Q: The target is a bacterial DUF5615 domain-containing protein: MPPKLHLNEHLSPRLAGQLRQYGFDVTSTVEMNMIAVADDEQFAFAVSEQRAIVTINFSDFVALHQGYLADGQGHWGIILSTEESTATLRRRLLRLLNTLSGDNLKNQIRWLNEFK

The starting nanobody, numbered sequentially along its chain, is: EVQLVESGGGLVQPGGSLRLSCAASGFTFSSFSMYWVRQAPGKGLEWVATISKSGSKTDYVDSVKGRFTISRDNAKKSLYLQMNSLRAEDTAVYYCARGTGKFFLIGGRIILDYYRGQGTLVTVSS

Modelled complex:
Amino acid sequence: MPPKLHLNEHLSPRLAGQLRQYGFDVTSTVEMNMIAVADDEQFAFAVSEQRAIVTINFSDFVALHQGYLADGQGHWGIILSTEESTATLRRRLLRLLNTLSGDNLKNQIRWLNEFK
Amino acid sequence: EVQLVESGGGLVQPGGSLRLSCAASGFTFSSFSMYWVRQAPGKGLEWVATISKSGSKTDYVDSVKGRFTISRDNAKKSLYLQMNSLRAEDTAVYYCARGTGKFFLIGGRIILDYYRGQGTLVTVSS
């Protein structure tokens, strides 16, 4: 089963819509009006929905990963990216979605540039 | 039990400043992002500011950007809101808030459920 995704606020909601047009399950902080919500609570939402989070904000989500594992809590993955065009992000995310399962991402941090 | 006690409210003239404080107890303060929310007379709750658990990231509603500063002291289990250049529309009861871990989906939007204190009244009037 392909991973379910949640796009953080720096990623375009159009990207979420485009990925859904390819048949993937994707939500977005911007679409759900969660911009006011702190990163740890956005991550908790993603975990509750069994979603990997996609973000360009490294330090806060790396710290969340470390905290979750230290507390014996699980998560469904963190996908880190540099800033890229929507077209580049779409291409790389489609490659990831066609290559990995949700189980492959469980409790892991992965760089999206692995899927250039 | 989660306890949040706000203080520092009062009457101030437009253009003035106030500093709100919040004493937290009953939970590991440094493990939670914190919020200030406010309620103007006859209105619903409005989000004002967010601060990450370390204090390294903050965000604000557009109407207060550049005028309000959220901060925290994890050693003192305290949250603060420095309010400068106050305006009449800032008049509200201000609440220190922490998420409960619950989210409500209403019309495709996520609404946070908050623990909050009794609030502190800020009145901005000439």

A: Every structure here, and every gain, loss or lack of change, is computed rather than measured.

Q: In the binder's CDR3, I110 lies against target M32, M34 and F45 and shares a backbone hydrogen bond with M32. How does I to V at position 110 compare with the start?

A: It probably outperforms the start, and becomes the working design. V110 keeps all those contacts, while binder R109 reaches target M32 and binder L112 leaves target V37. Valine is one carbon smaller and may sit more comfortably on this hydrophobic patch.

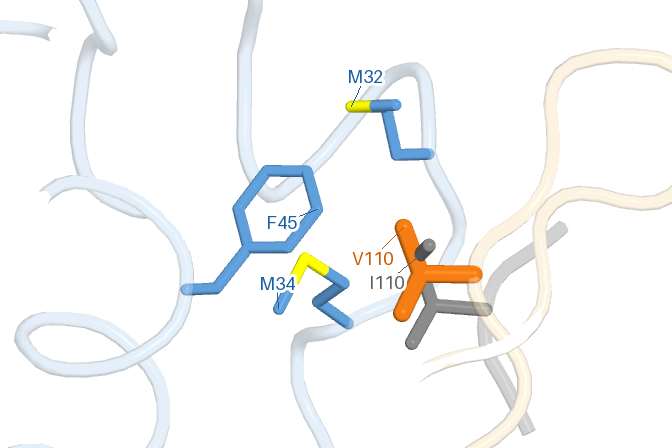
I to V at position 110 beside target M32, M34 and F45, with the old side chain gray, the new one orange and target residues blue. Only one of the repeated predictions is pictured each time, with dashes for its possible hydrogen bonds; only those that persist from model to model count as bonds in the text.

Q: T50 in CDR2 hydrogen-bonds to the backbone of target A36 and rests on target A38. Is binding preserved, improved or reduced after T to V at position 50?

A: Reduced, by prediction, so threonine stays. V50 only grazes those alanines, and several other contacts shift. Valine has nearly threonine's shape but no hydroxyl, which points to the lost hydrogen bond as the cause.

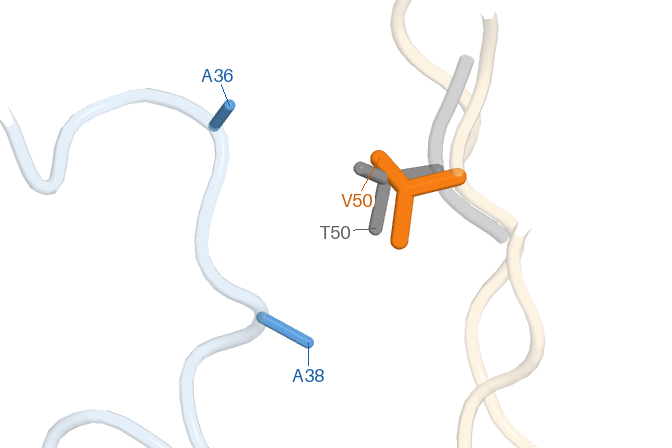
T to V at position 50, with target A36 and A38.

Q: L105 in CDR3 leans on target F45. With L to R at position 105, does the variant bind less well than the working design?

A: No, it is predicted to bind better, and the substitution is kept. R105 forms a salt bridge with target E49. That pairing seems to outweigh both the lost hydrophobic contact and the nearby positive charge of target R51.

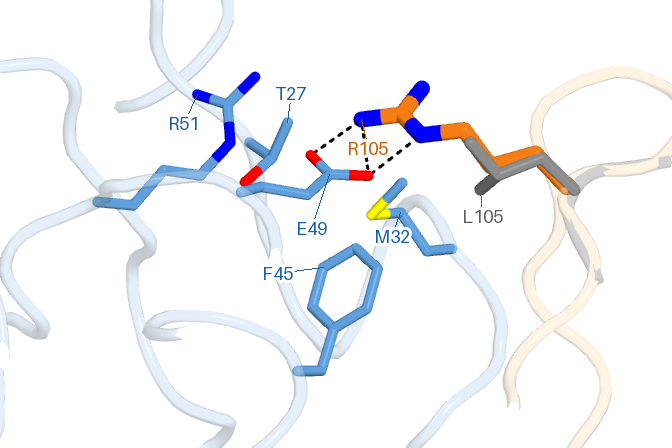
L to R at position 105, with target T27, M32, F45, E49 and R51.

Q: K53 in CDR2 touches target D40, and binder V110 sits on target M32, M34 and F45. Would you expect K to R at position 53 with V to Y at position 110 to loosen the binder's hold?

A: Yes, the predicted hold loosens greatly, and the pair is dropped. Y110 still meets the patch but loses the backbone hydrogen bond, R53 merely brushes target L64, and binder R105 loses its salt bridge. The bulky ring may displace CDR3, though this variant cannot separate the two substitutions.

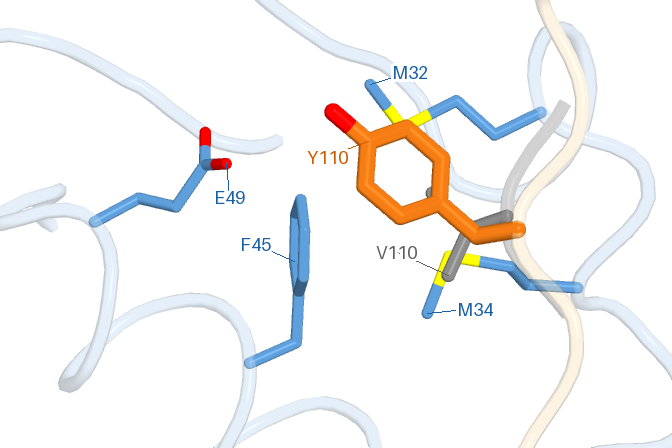
V to Y at position 110, with target M32, M34, F45 and E49.

Q: Binder T50 bonds to the backbone of target A36, and binder V110 to that of target M32. What's the likely effect of T to I at position 50 with V to F at position 110?

A: Likely a large loss in binding, so neither is kept. The binder cannot be placed reliably on the target, leaving no contacts to interpret. Removing the hydroxyl at 50 and crowding 110 are both plausible causes.

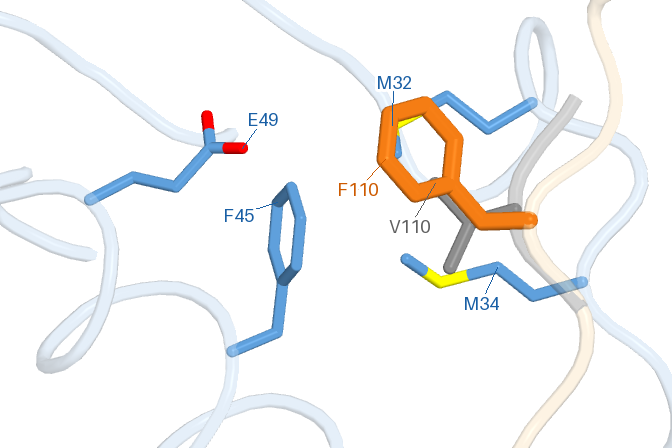
V to F at position 110, with target M32, M34, F45 and E49.

Q: The binder's F32, in CDR1, has no consistent contact with the target. How does F to H at position 32 compare with the working design?

A: It probably matches it, and phenylalanine stays. Histidine finds no lasting partner either, which suggests that this side chain contributes little to the interface.

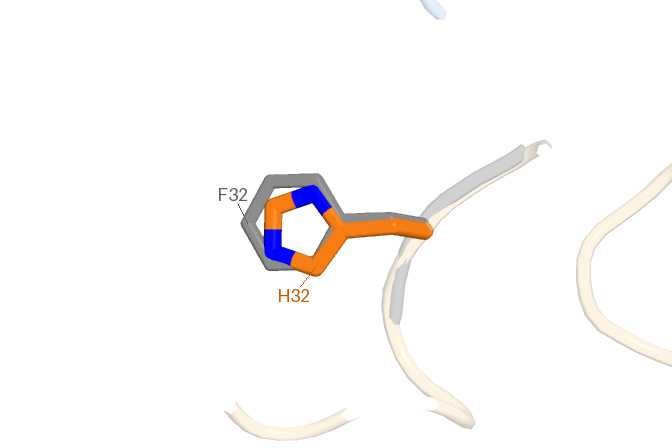
F to H at position 32, with no target residue near enough to draw.

Q: G99 in CDR3 only skims target E41. Is binding preserved, improved or reduced after G to P at position 99?

A: Preserved, in the prediction, and the working design keeps glycine. P99 presses against E41 and binder L112 regains target V37, but binder Y35 and F103 lose their contacts with E41, including a hydrogen bond from Y35. The gains and losses may cancel.

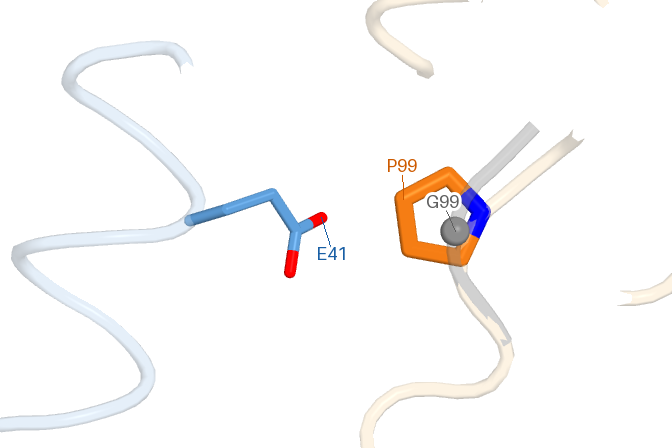
G to P at position 99, with target E41.

Q: Binder K53 rests on target D40, while binder G99 hardly reaches target E41. Does combining K to R at position 53 with G to P at position 99 give a variant that binds less well?

A: No, it is predicted to bind better, and both are carried forward. R53 spans target D40 and L64, P99 meets E41, and binder S33 adds a backbone hydrogen bond to D40. Binder Y35 lets go of E41, and binder K57 of target D39. Since proline alone makes little difference, arginine appears to help in its presence, perhaps by seating the loops better around D40.

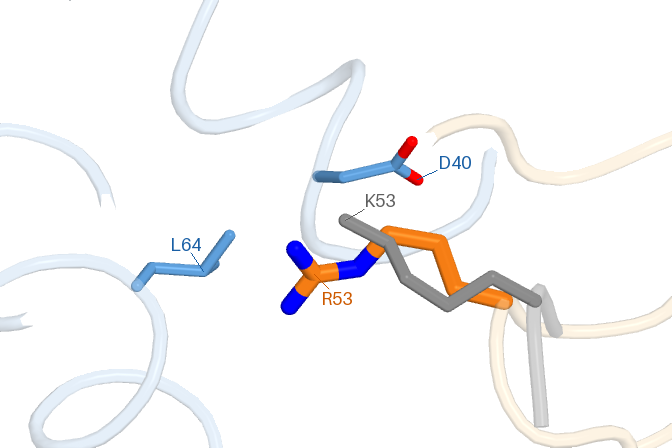
K to R at position 53, with target D40 and L64.

Q: Binder P99 now lies against target E41. Would you expect P to N at position 99 to loosen the hold?

A: Yes, the modelled hold is much looser, so proline stays. N99 gains a hydrogen bond to E41, yet binder L112 loses that residue and binder S33 loses its backbone bond to target D40. Proline's ring restricts the backbone, and the loop shape it favors may matter more here than an added polar contact.

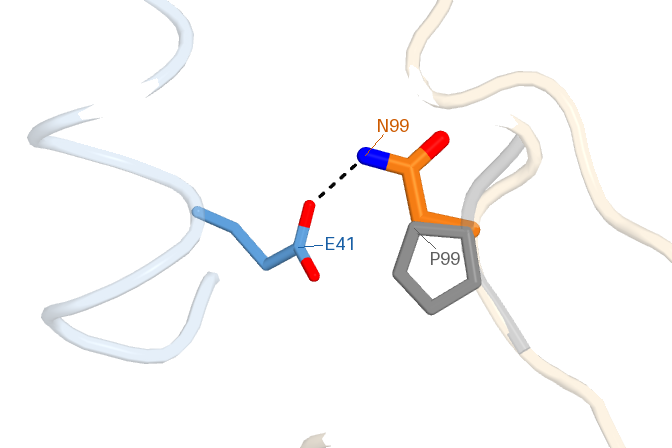
P to N at position 99, with target E41.

Q: Starting from that same proline contact with target E41, what's the likely effect of P to S at position 99?

A: Likely a loss in binding, though milder than with asparagine, and it is not kept. S99 also hydrogen-bonds to E41, but binder S33 again loses its backbone bond, and binder L112 leaves target V37 and E41. This too suggests that proline helps position other interface residues.

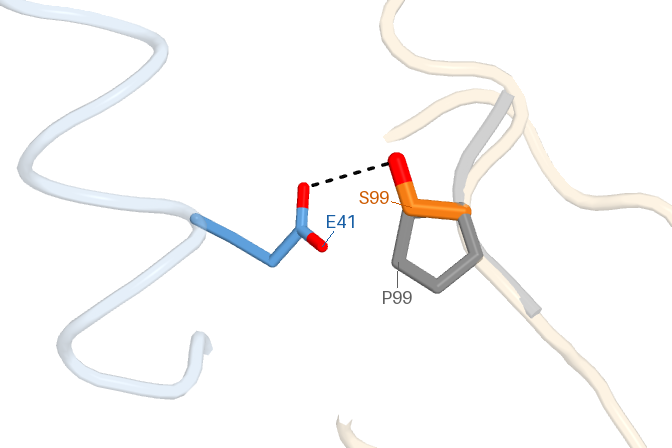
P to S at position 99, with target E41.

Q: S33 in CDR1 hydrogen-bonds to target D40 through both side chain and backbone. How does S to N at position 33 compare with the working design?

A: It probably underperforms by a wide margin, and serine stays. N33 hydrogen-bonds to target D40 and E41 and touches target A38, while binder R53 gains a salt bridge to D40. However, the backbone bond disappears, and binder T50 no longer rests on A38. The contacts do not readily explain so large a loss, though the site may have room only for a small residue.

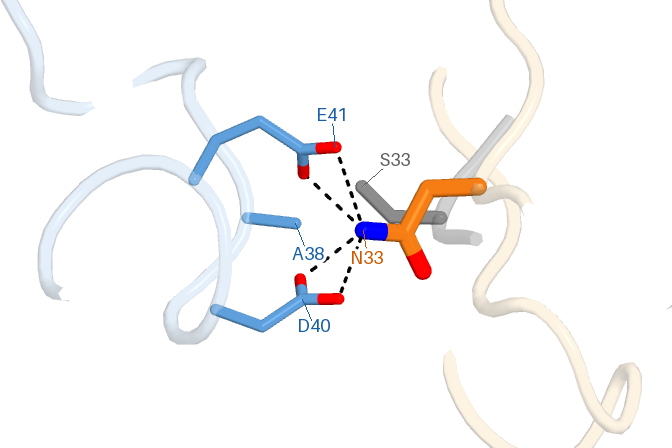
S to N at position 33, with target A38, D40 and E41.

Q: Binder R53 lies along target D40 and L64. Is binding preserved, improved or reduced after R to M at position 53?

A: It is expected to be preserved, and the working design retains arginine. M53 keeps the D40 contact without reaching L64. Methionine is uncharged, so a positive charge seems unnecessary here, even beside an aspartate.

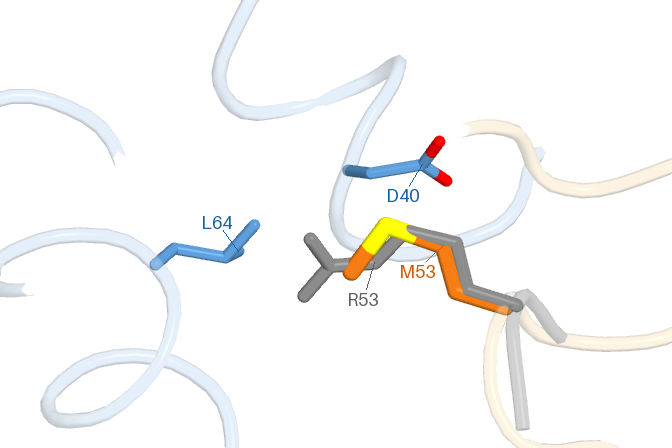
R to M at position 53, with target D40 and L64.

Q: In CDR3, L112 touches target V37 and E41, while its neighbor D113 has no regular partner on the target. With L to P at position 112 and D to V at position 113, does the variant bind less well?

A: Yes, less well by prediction, and neither is adopted. P112 keeps E41 but loses V37, and V113 stays out of steady contact. Binder Y35, F103 and Y114 all gain contacts with E41, apparently without compensating. Losing leucine's reach or constraining the loop could be responsible, but the substitution at 113 cannot be excluded.

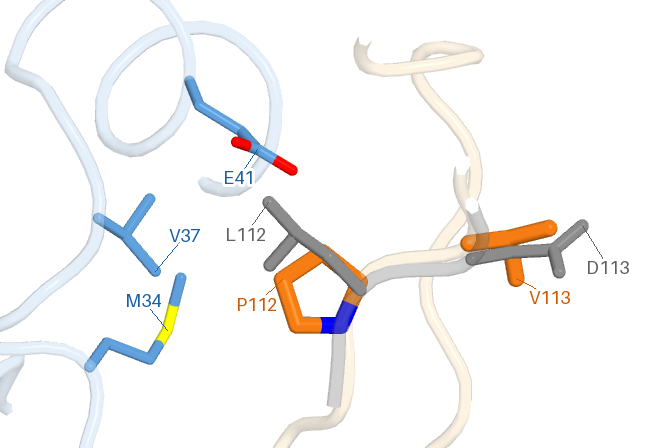
L to P at position 112 and D to V at position 113, with target M34, V37 and E41.

Q: Binder S33 bonds to target D40, and F103 in CDR3 sits against target A44 and F45. Would you expect S to R at position 33 with F to Y at position 103 to loosen the hold?

A: Yes, it is predicted to loosen sharply, and the working design is unchanged. No dependable bound arrangement emerges, so contacts offer no explanation. Arginine may be too large for serine's place, or tyrosine's hydroxyl may suit the nonpolar surface poorly.

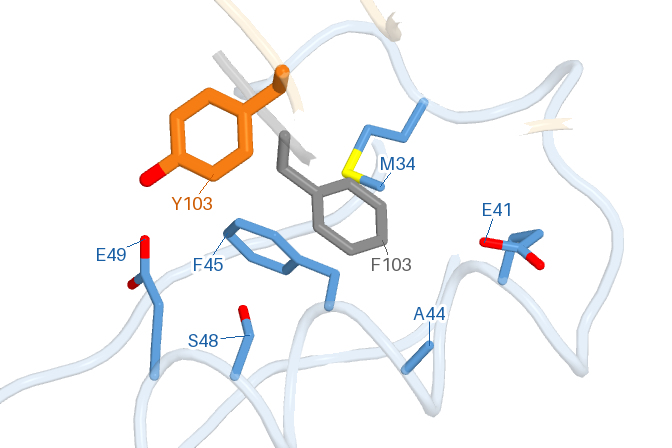
F to Y at position 103, laid onto the earlier design's pose, with target residues including E41, A44 and F45.

Q: Binder R53 contacts target D40 and L64, and binder V110 covers target M32, M34 and F45. What's the likely effect of R to Y at position 53 with V to L at position 110?

A: Likely a large loss in binding, so both are set aside. Y53 leaves D40 and L64 and just grazes target A63, while binder L112 loses target E41. L110 keeps all of valine's contacts. That casts suspicion on the tyrosine, but leucine's extra bulk could also matter, and neither is tried alone.

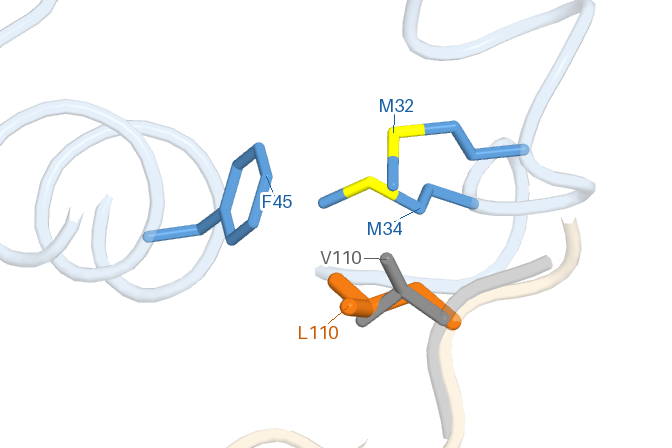
V to L at position 110, with target M32, M34 and F45.

Q: With binder R53 still against target D40 and L64, how does R to L at position 53 compare with the working design?

A: It probably matches it, so arginine remains. L53 touches D40, and binder K57 recovers its salt bridge to target D39. As with methionine, an uncharged side chain that reaches D40 seems sufficient.

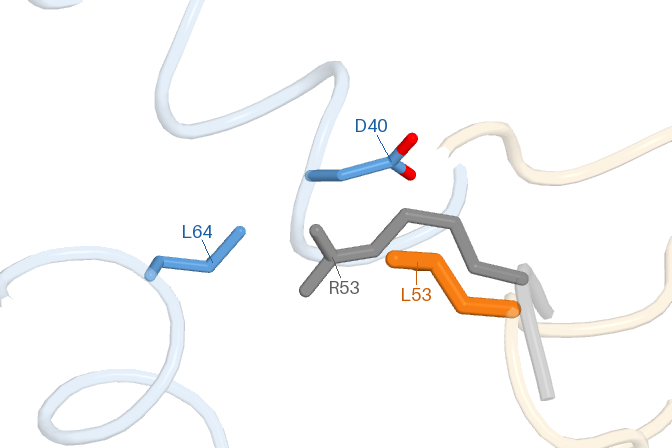
R to L at position 53, with target D40 and L64.

Q: Binder S33 holds target D40 through its hydroxyl and backbone. Is binding preserved, improved or reduced after S to Y at position 33?

A: Greatly reduced, according to the prediction, and serine is retained. The variant has no trustworthy placement on the target. As with asparagine, a likely reason is that a larger side chain prevents CDR1 from settling closely against D40.

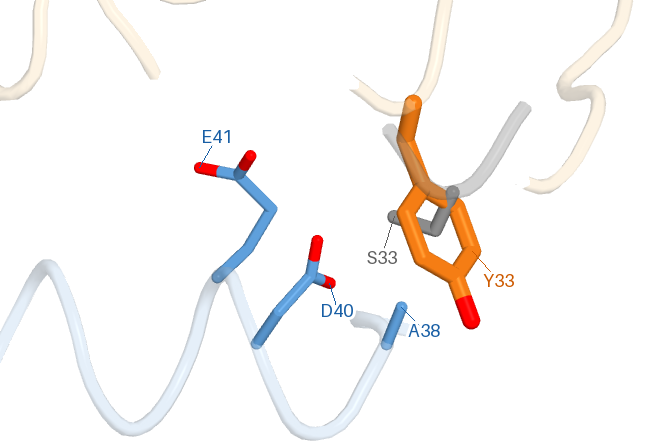
S to Y at position 33, with target A38, D40 and E41.

Q: Which design comes out best overall?

A: The working design, carrying K to R at position 53, G to P at position 99, L to R at position 105 and I to V at position 110. It is predicted to bind far better than the start, and its interface is modelled with confidence.

Its sequence is: EVQLVESGGGLVQPGGSLRLSCAASGFTFSSFSMYWVRQAPGKGLEWVATISRSGSKTDYVDSVKGRFTISRDNAKKSLYLQMNSLRAEDTAVYYCARPTGKFFRIGGRVILDYYRGQGTLVTVSS

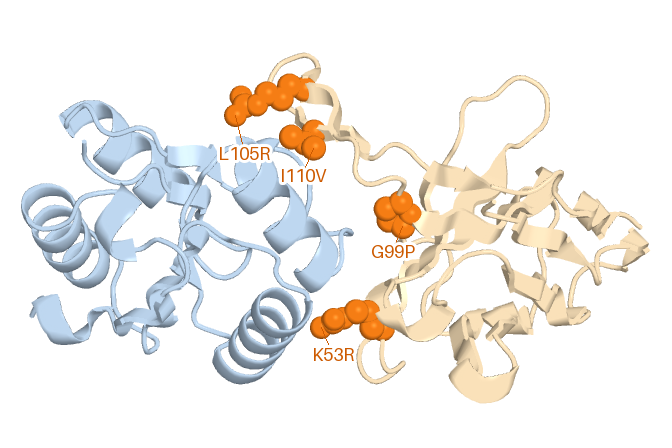
The whole final complex, with the target pale blue, the binder pale orange and side chains that differ from the start as orange spheres.

Q: What does this target want from a binder?

A: Along target A36 to E41, the predictions favor small hydroxyl-bearing residues: binder S33 for target D40, and binder T50 for the backbone of target A36. Binder Y35, W47 and L112 also line this stretch. With arginine at binder position 53, they prefer proline at 99 to serine or asparagine. Methionine and leucine serve about as well as arginine at 53, so contact there appears to count for more than charge.

On the hydrophobic patch of target M32, M34 and F45, they favor a compact valine at binder position 110 with its backbone hydrogen bond intact, while binder F103 covers target A44 and F45. They also favor arginine at binder position 105, paired with target E49, and binder K57 makes a similar salt bridge with target D60.

They disfavor enlarging binder position 33 or removing the hydroxyl at 50. Aromatic residues at 53 or 110 and proline at 112 also look risky, though those appear only alongside other substitutions. An added hydrogen bond to target E41 is no assurance of better predicted binding when neighboring contacts are lost with it.